The target is dihydrofolate reductase type 3.

Target sequence: MLISLIAALAHNNLIGKDNLIPWHLPADLRHFKAVTLGKPVVMGRRTFESIGRPLPGRRNVVVSRNPQWQAEGVEVAPSLDAALALLTDCEEAMIIGGGQLYAEALPRADRLYLTYIDAQLNGDTHFPDYLSLGWQELERSTHPADDKNSYACEFVTLSRQR

Starting minibinder sequence: MSRKYKIRVVAFQTIQKLRFKKPEYANDKKFHYKALLEAVKKEGFKISEKEFKEIFEEFWDDLMNI

Modelled complex:
């Protein structure tokens, strides 16, 4: 099973501020769907609460240390290891956040699906330092800024070199 | 950065907070329309109901098609 991370990064690998995403980029939302649809998604509880519902067409696994926590339409696991153990029959598992889950999963990741947002913003949550690990670029595409997307984006797929 | 983009960012920040505080309304379009309009006006943006409805409908479709 491939373990993959998908994230959108502003300058300095910024991914959030005050548990919120400080941008709205429909092009990135469409890319996220195109990459994750039909694959299991793994997320932390606060990321699930931010989304507010299970993502359609995908098996949703939420990592929570609270054994009482549950939500309709999701599977709950007490840890990343337990979540991945539920998914051993799947071809690819998609880690969709938040920052602590990215940091925990990065050493085990086979692929990164990164959106580089050309924005300098203030925030408190960052994607882990992935450049210390070996990566090969598989794909890169660009989306220019437009009337709905105030920042240009690059969509990059990286594969782990081992 | 455009005025419409700033309005969309305020809307997205507001819906993220509401989903956290009031999860029972997560998919309630009418609830969000009213709450997001109030939030945009509270941030000081002057906007007609017609203009806000156009922005909101597109914004809502973008989020519901994730």
């Amino acid at each position: 099973m491939l373990i993959s991370l998908i994230a959108a990064l502003a300058h300095n690998n910024l991914i959030g501020k005050d548990n919120l995403i400080p941008w709205h980029l429909p092009a990135d939302l469409r890319h996220f769907k195109a990459v994750t649809l039909g694959k299991p998604v793994v997320m932390g509880r606060r990321t699930f609460e931010s989304i507010g519902r299970p993502l359609p067409g995908r098996r949703n696994v939420v990592v929570s240390r609270n054994p009482q926590w549950q939500a309709e339409g999701v599977e709950v696991a007490p840890s990343l290891d337990a979540a991945l153990a539920l998914l051993t029959d799947c071809e690819e598992a998609m880690i969709i956040g938040g920052g602590q889950l990215y940091a925990e999963a990065l050493p085990r990741a086979d692929r990164l699906y990164l959106t580089y947002i050309d924005a300098q913003l203030n925030g408190d949550t960052h994607f882990p330092d992935y450049l210390s690990l070996g990566w090969q670029e598989l794909e890169r595409s660009t989306h220019p800024a437009d009337d709905k997307n105030s920042y240009a984006c690059e969509f990059v797929t990286l594969s782990r070199q081992r | 950065m455009s005025r419409k983009y700033k309005i969309r960012v305020v809307a997205f920040q507001t819906i993220q907070k509401l989903r956290f505080k009031k999860p029972e309304y997560a998919n309630d379009k009418k609830f969000h329309y009213k709450a997001l309009l109030e939030a945009v006006k509270k941030e000081g943006f002057k906007i007609s109901e017609k203009e806000f409805k156009e922005i909101f409908e597109e914004f809502w479709d973008d989020l519901m098609n994730i």

All the structures and binding effects here are model predictions, and experiments might show something different.

Our first mutant changes His32 to Met in the binder's second helix, and the prediction is an improvement on the starting design. Neither side chain makes steady contact with the target. Elsewhere, the binder's Gln16 now packs against target Ile21, and its Asn27 gains a hydrogen bond to the backbone of target Gly52. Any benefit is presumably indirect, perhaps through how the helices settle together. This mutant becomes the running best.

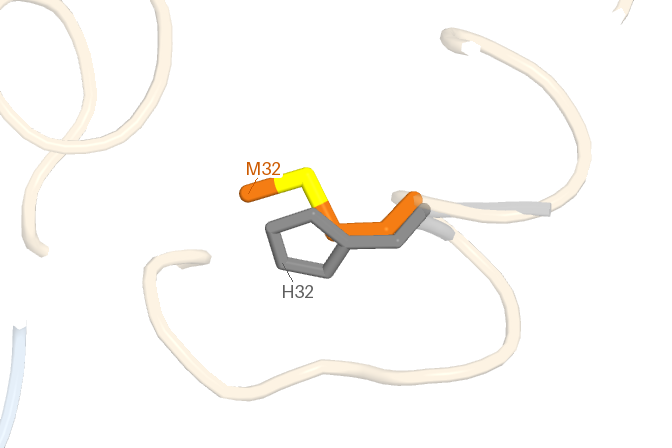
His32 to Met, with the old side chain in gray and the new one in orange; target residues are blue in these close-ups, though none is near enough to appear here. Throughout, dashed lines are the polar contacts of just the one model drawn; the text follows the consensus of the predictions, so the two can differ.

The binder with Arg19 changed to Glu, in its first helix, is predicted to be a far weaker hit than the running best. The arginine packs against target Ile51 and hydrogen-bonds to its backbone. With glutamate, the binder has no reliable modelled position on the target, so we cannot read off new contacts. Glutamate cannot donate that hydrogen bond, and its negative charge may sit badly near target Glu49. We keep the arginine.

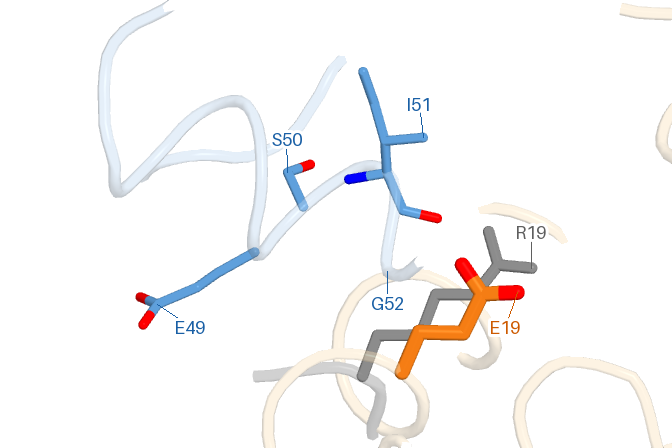
Arg19 to Glu, with target Glu49, Ser50, Ile51 and Gly52.

Once the same Arg19 is changed to Ser, the binder is expected to hold the target more loosely. Serine only grazes target residues Glu49 through Gly52. The binder's Tyr5 gains a hydrogen bond to the backbone of target His24, but its Asn27 and Met64 lose theirs to target Gly52 and Arg53. Since a neutral replacement also costs us, charge repulsion is unlikely to be the whole story. The position seems to need a long hydrogen-bond donor, and Arg19 stays.

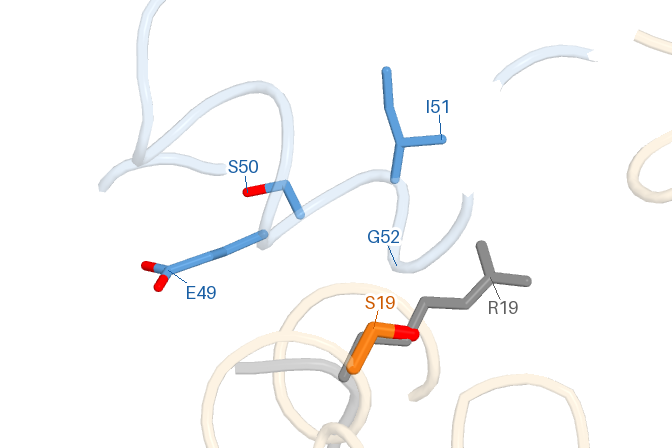
Arg19 to Ser, beside target residues Glu49 through Gly52.

Next we have Lys17 to Asn in the first helix and Ala26 to Pro in a binder loop, and the prediction is a large regression from the running best. Asn17 still packs against target Leu20, as the lysine does, while Pro26 loses the alanine's contact with target Gly52. Proline may distort the loop, and asparagine is less comfortable in a helix than lysine. We cannot separate those effects, and we keep neither change.

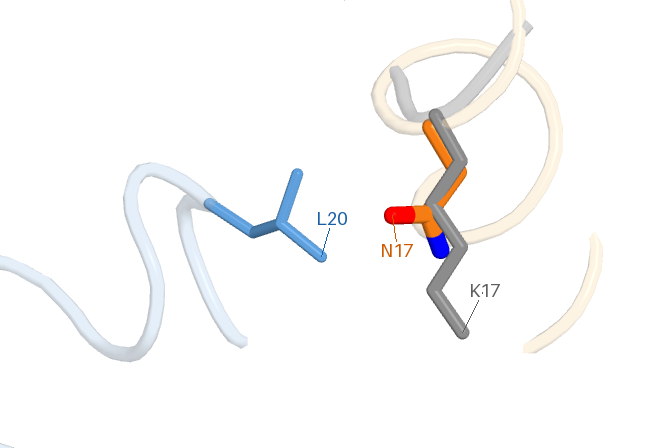
Lys17 to Asn, with target Leu20.

The binder with Ala26 to Ser and Asn27 to Glu comes out as a weaker predicted hit than the running best. Ser26 still rests against target Gly52 and adds a hydrogen bond to its backbone. Glu27 still packs against target Arg53 but loses the asparagine's bond to Gly52. So a hydrogen bond has simply moved along the loop, and the contacts do not explain the decline. We leave this pair behind.

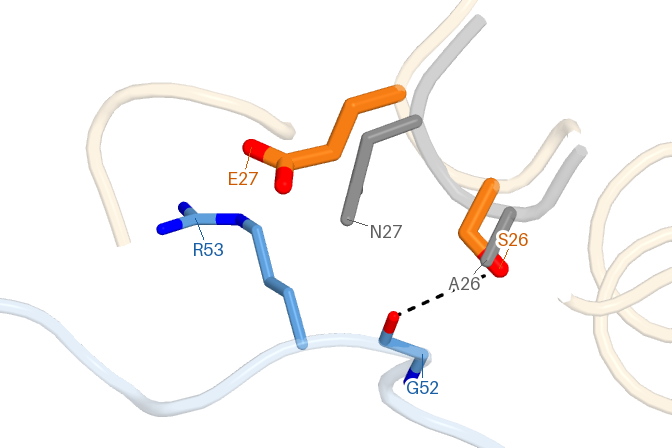
Ala26 to Ser and Asn27 to Glu, with target Gly52 and Arg53.

With Phe59 changed to Tyr in the third helix, the binder is modelled to bind much more loosely. Both rings pack against target His24, although the binder's Arg8 loses its own packing on that histidine. The only chemical difference is a hydroxyl group, which may crowd this spot or end up buried without a partner. Phe59 remains.

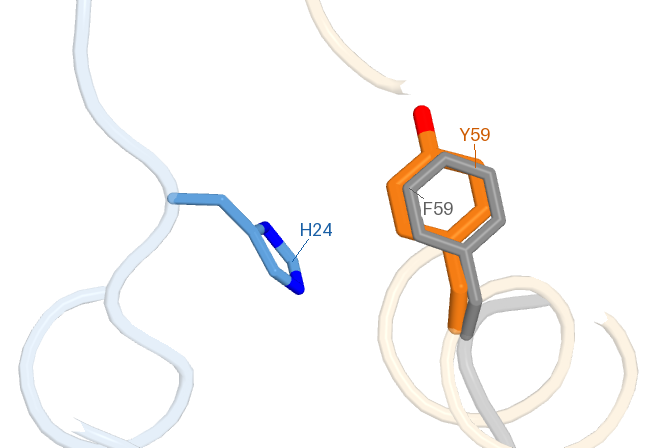
Phe59 to Tyr, next to target His24.

Now take Phe20 to Arg in the first helix, where the prediction is an improvement on the running best. The phenylalanine only brushes target Glu49. The arginine packs against target Asn19 and Glu49, and hydrogen-bonds to the backbone of that asparagine and to target Ser50. This polar patch, with an acidic residue in it, plausibly suits a long, positively charged donor better than a nonpolar ring. We carry Arg20 forward.

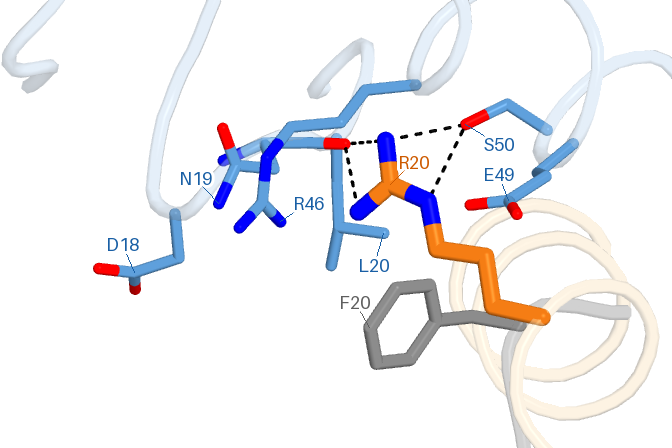
Phe20 to Arg, among target Asp18, Asn19, Leu20, Arg46, Glu49 and Ser50.

The binder with Gln13 to Met in the first helix and Leu63 to Val in the third is a stronger predicted hit than the running best. Gln13 makes only glancing contact with target Leu20, Ile21 and Pro22, whereas Met13 packs against that leucine and proline, a natural fit for a flexible, hydrophobic side chain. Val63 gives up the leucine's backbone hydrogen bond to target Arg53 and just brushes target His24. Meanwhile, the binder's Arg20 gains packing on target Ser50, and its Asn65 adds a hydrogen bond to target Lys33. The methionine is a tempting explanation, but the changes arrive together, and both join the running best.

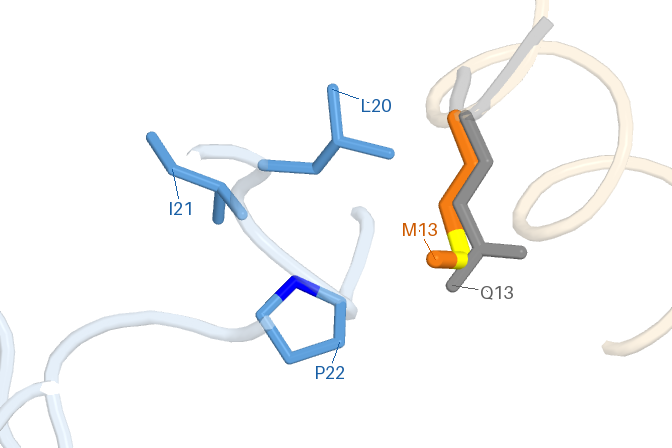
Gln13 to Met, with target Leu20, Ile21 and Pro22.

Once Met13 goes to Phe and Asn65, near the binder's C-terminus, goes to Tyr, predicted binding is far looser. Phe13 keeps target Leu20 but loses Pro22. Tyr65 packs against target Arg30 and Lys33 and retains the backbone hydrogen bond to Lys33, though not the asparagine's additional one. The binder's Phe12 picks up target Trp23, but its Tyr5 loses target Tyr151 and its Arg8 loses a hydrogen bond to the backbone of target Asp147. Either bulky ring might be nudging the binder out of place, so we cannot assign the blame. Neither is kept.

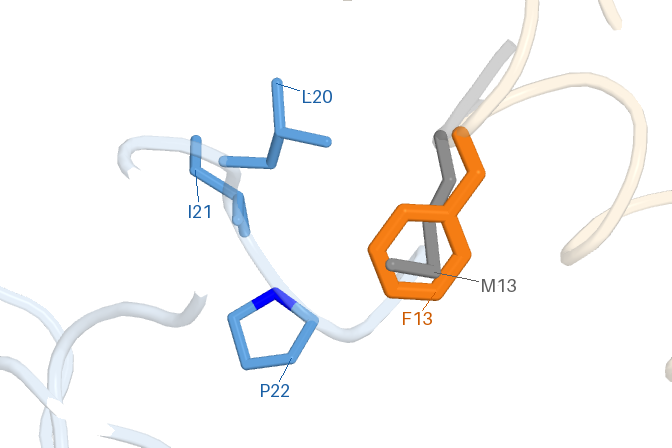
Met13 to Phe, with target Leu20, Ile21 and Pro22.

For Arg8 to Leu in the first helix, the prediction is essentially no change from the running best. Leucine preserves the packing on target His24 but cannot make the hydrogen bond to the backbone of target Asp147. The binder's Asn65 also loses its additional bond to target Lys33. Those bonds appear to be dispensable here, but with nothing gained we stay with Arg8.

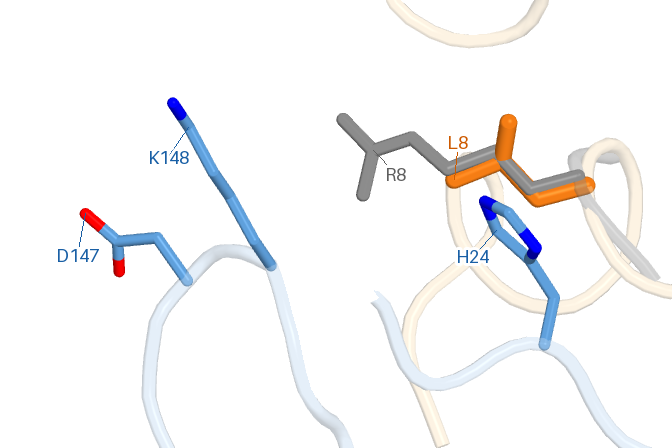
Arg8 to Leu, with target His24, Asp147 and Lys148.

The binder with Phe12 to Asn in the first helix and Asn65 to Gly is predicted to be a stronger hit than the running best. Phe12 packs against target Ile21 and His24. Asn12 keeps the histidine, lets go of the isoleucine and hydrogen-bonds to the backbone of target Trp23, which suggests that a small amide can make good use of this exposed backbone. Gly65 retains only the backbone hydrogen bond to target Lys33, which needs no side chain. The binder's Tyr5 also shifts, leaving target Tyr151 to pack against Asp147 and Asn149 and hydrogen-bond to the backbone of Asp146. We cannot credit either change alone, and we carry both forward.

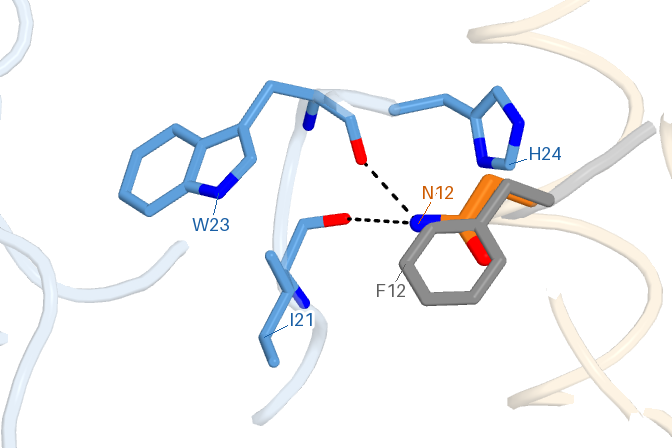
Phe12 to Asn, with target Ile21, Trp23 and His24.

With Gln16 changed to Tyr in the first helix, the binder is expected to bind more loosely. The glutamine packs against target Leu20, Ile21 and Ser50, and hydrogen-bonds to the backbone of Ile21. Tyrosine keeps the packing on Ile21 and Ser50 but loses both the leucine and the hydrogen bond. Its rigid ring probably cannot put a polar group where the amide does, so Gln16 stays.

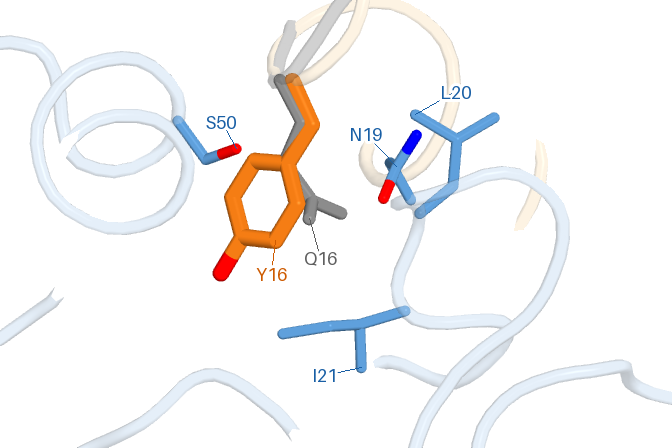
Gln16 to Tyr, among target Asn19, Leu20, Ile21 and Ser50.

Back in the binder's loop, Asn27 to Gln gives a prediction about level with the running best. Both amides pack against target Arg53, and the extra methylene seems to be tolerated without adding anything. We retain Asn27.

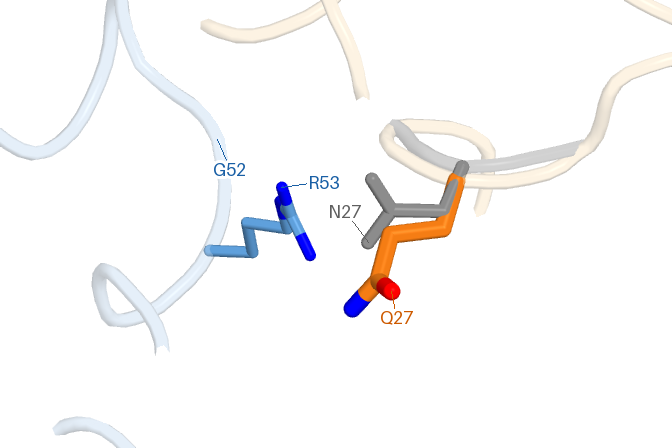
Asn27 to Gln, with target Gly52 and Arg53.

The binder with Arg20 to Leu and Val63 to Thr is a weaker predicted hit than the running best. Leu20 packs only against target Glu49, losing the arginine's packing and hydrogen bonds with target Asn19 and Ser50. Thr63, much like the valine, hardly touches the target. The binder's Tyr5 also loses its contacts with target Asp146, Asp147 and Asn149. The threonine may contribute, but the result agrees with our earlier comparison of arginine and phenylalanine at position 20. We keep neither change.

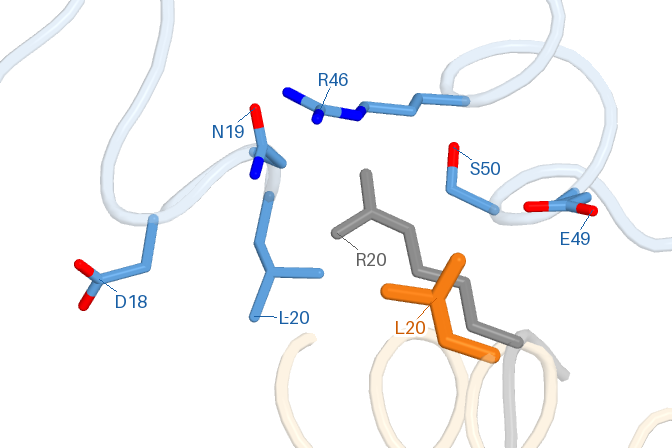
Arg20 to Leu, among target Asp18, Asn19, Leu20, Arg46, Glu49 and Ser50.

Once Asn27 goes to Asp and the terminal Ile66 goes to Glu, the binder is modelled to hold the target more loosely. Asp27 slips from packing against target Arg53 to merely grazing it. Ile66 packs against target Leu29 and Leu55 and makes a backbone hydrogen bond to target Arg58, while Glu66 loses all of this and only brushes target Lys33. A charged side chain is probably a poor match for those leucines, although the aspartate may share the cost. This pair is dropped.

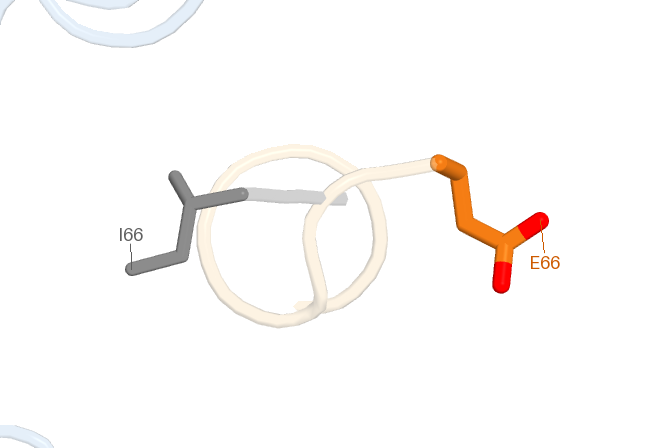
Ile66 to Glu, with the old binder laid onto the new pose and no target residue near enough to be drawn.

For Val9 to Lys in the first helix together with Phe59 to Tyr, the prediction is a large regression from the running best. Val9 packs against target Trp23, whereas Lys9 only skims target Pro22. Tyr59 still packs against target His24, but the binder's Tyr5 loses target Asp146, Asp147 and Asn149. We have already seen Tyr59 cause a large predicted loss by itself, so this mutant says little about the lysine. The running best stands.

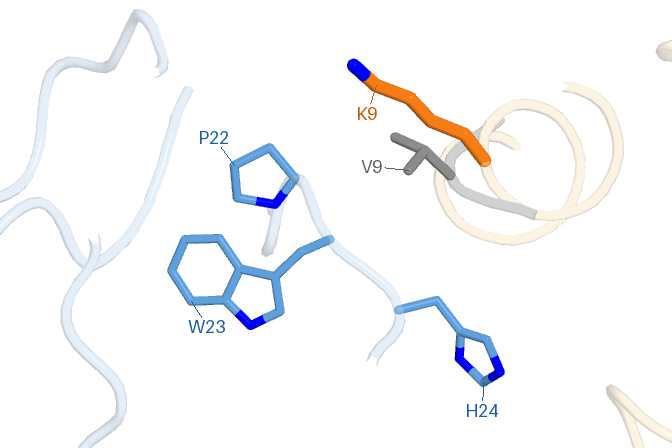
Val9 to Lys, with target Pro22, Trp23 and His24.

Our best design overall therefore carries Phe12 to Asn, Gln13 to Met, Phe20 to Arg, His32 to Met, Leu63 to Val and Asn65 to Gly. It is predicted to bind far better than the starting design, with a confidently modelled interface.

Final sequence: MSRKYKIRVVANMTIQKLRRKKPEYANDKKFMYKALLEAVKKEGFKISEKEFKEIFEEFWDDVMGI

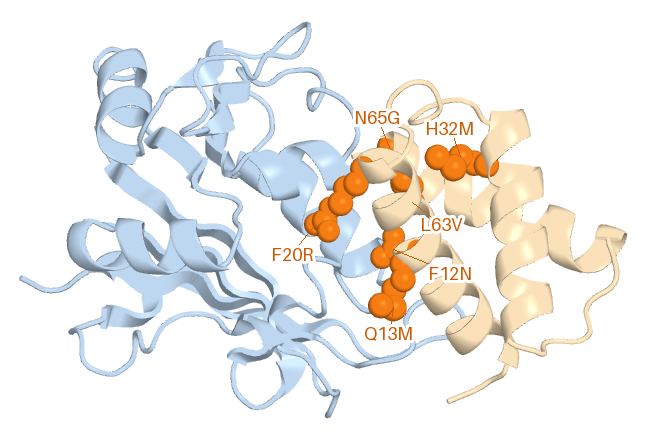
The whole final complex, with the target in pale blue, the binder in pale orange and the side chains that differ from the start as orange spheres.

So what does this target want from a binder? The predictions favor a first helix whose polar side chains reach the target's backbone, with Gln16 bonding to target Ile21, Arg19 to target Ile51, and Arg20 to target Asn19 as well as Ser50. Changes made singly support each of these. The predictions also favor a small amide at binder position 12 and methionine at 13, against the target's stretch from Leu20 to His24, and a hydrophobic residue at 66 against target Leu29 and Leu55, though that evidence comes from paired changes. Binder position 59 prefers phenylalanine to tyrosine beside target His24.

The modelled interface also includes the binder's Tyr5 along the target loop from Asp146 to Ser150 and a salt bridge from its Glu58 to target Lys148, neither tested directly. There is some latitude in the binder, since position 8 accepts leucine and position 27 accepts glutamine. What the predictions advise against is a short or acidic side chain at binder position 19, tyrosine at 16 or 59, and a nonpolar residue at 20. More tentatively, they discourage proline at 26, aromatic rings at 13 and 65 together, and acids at 27 or 66.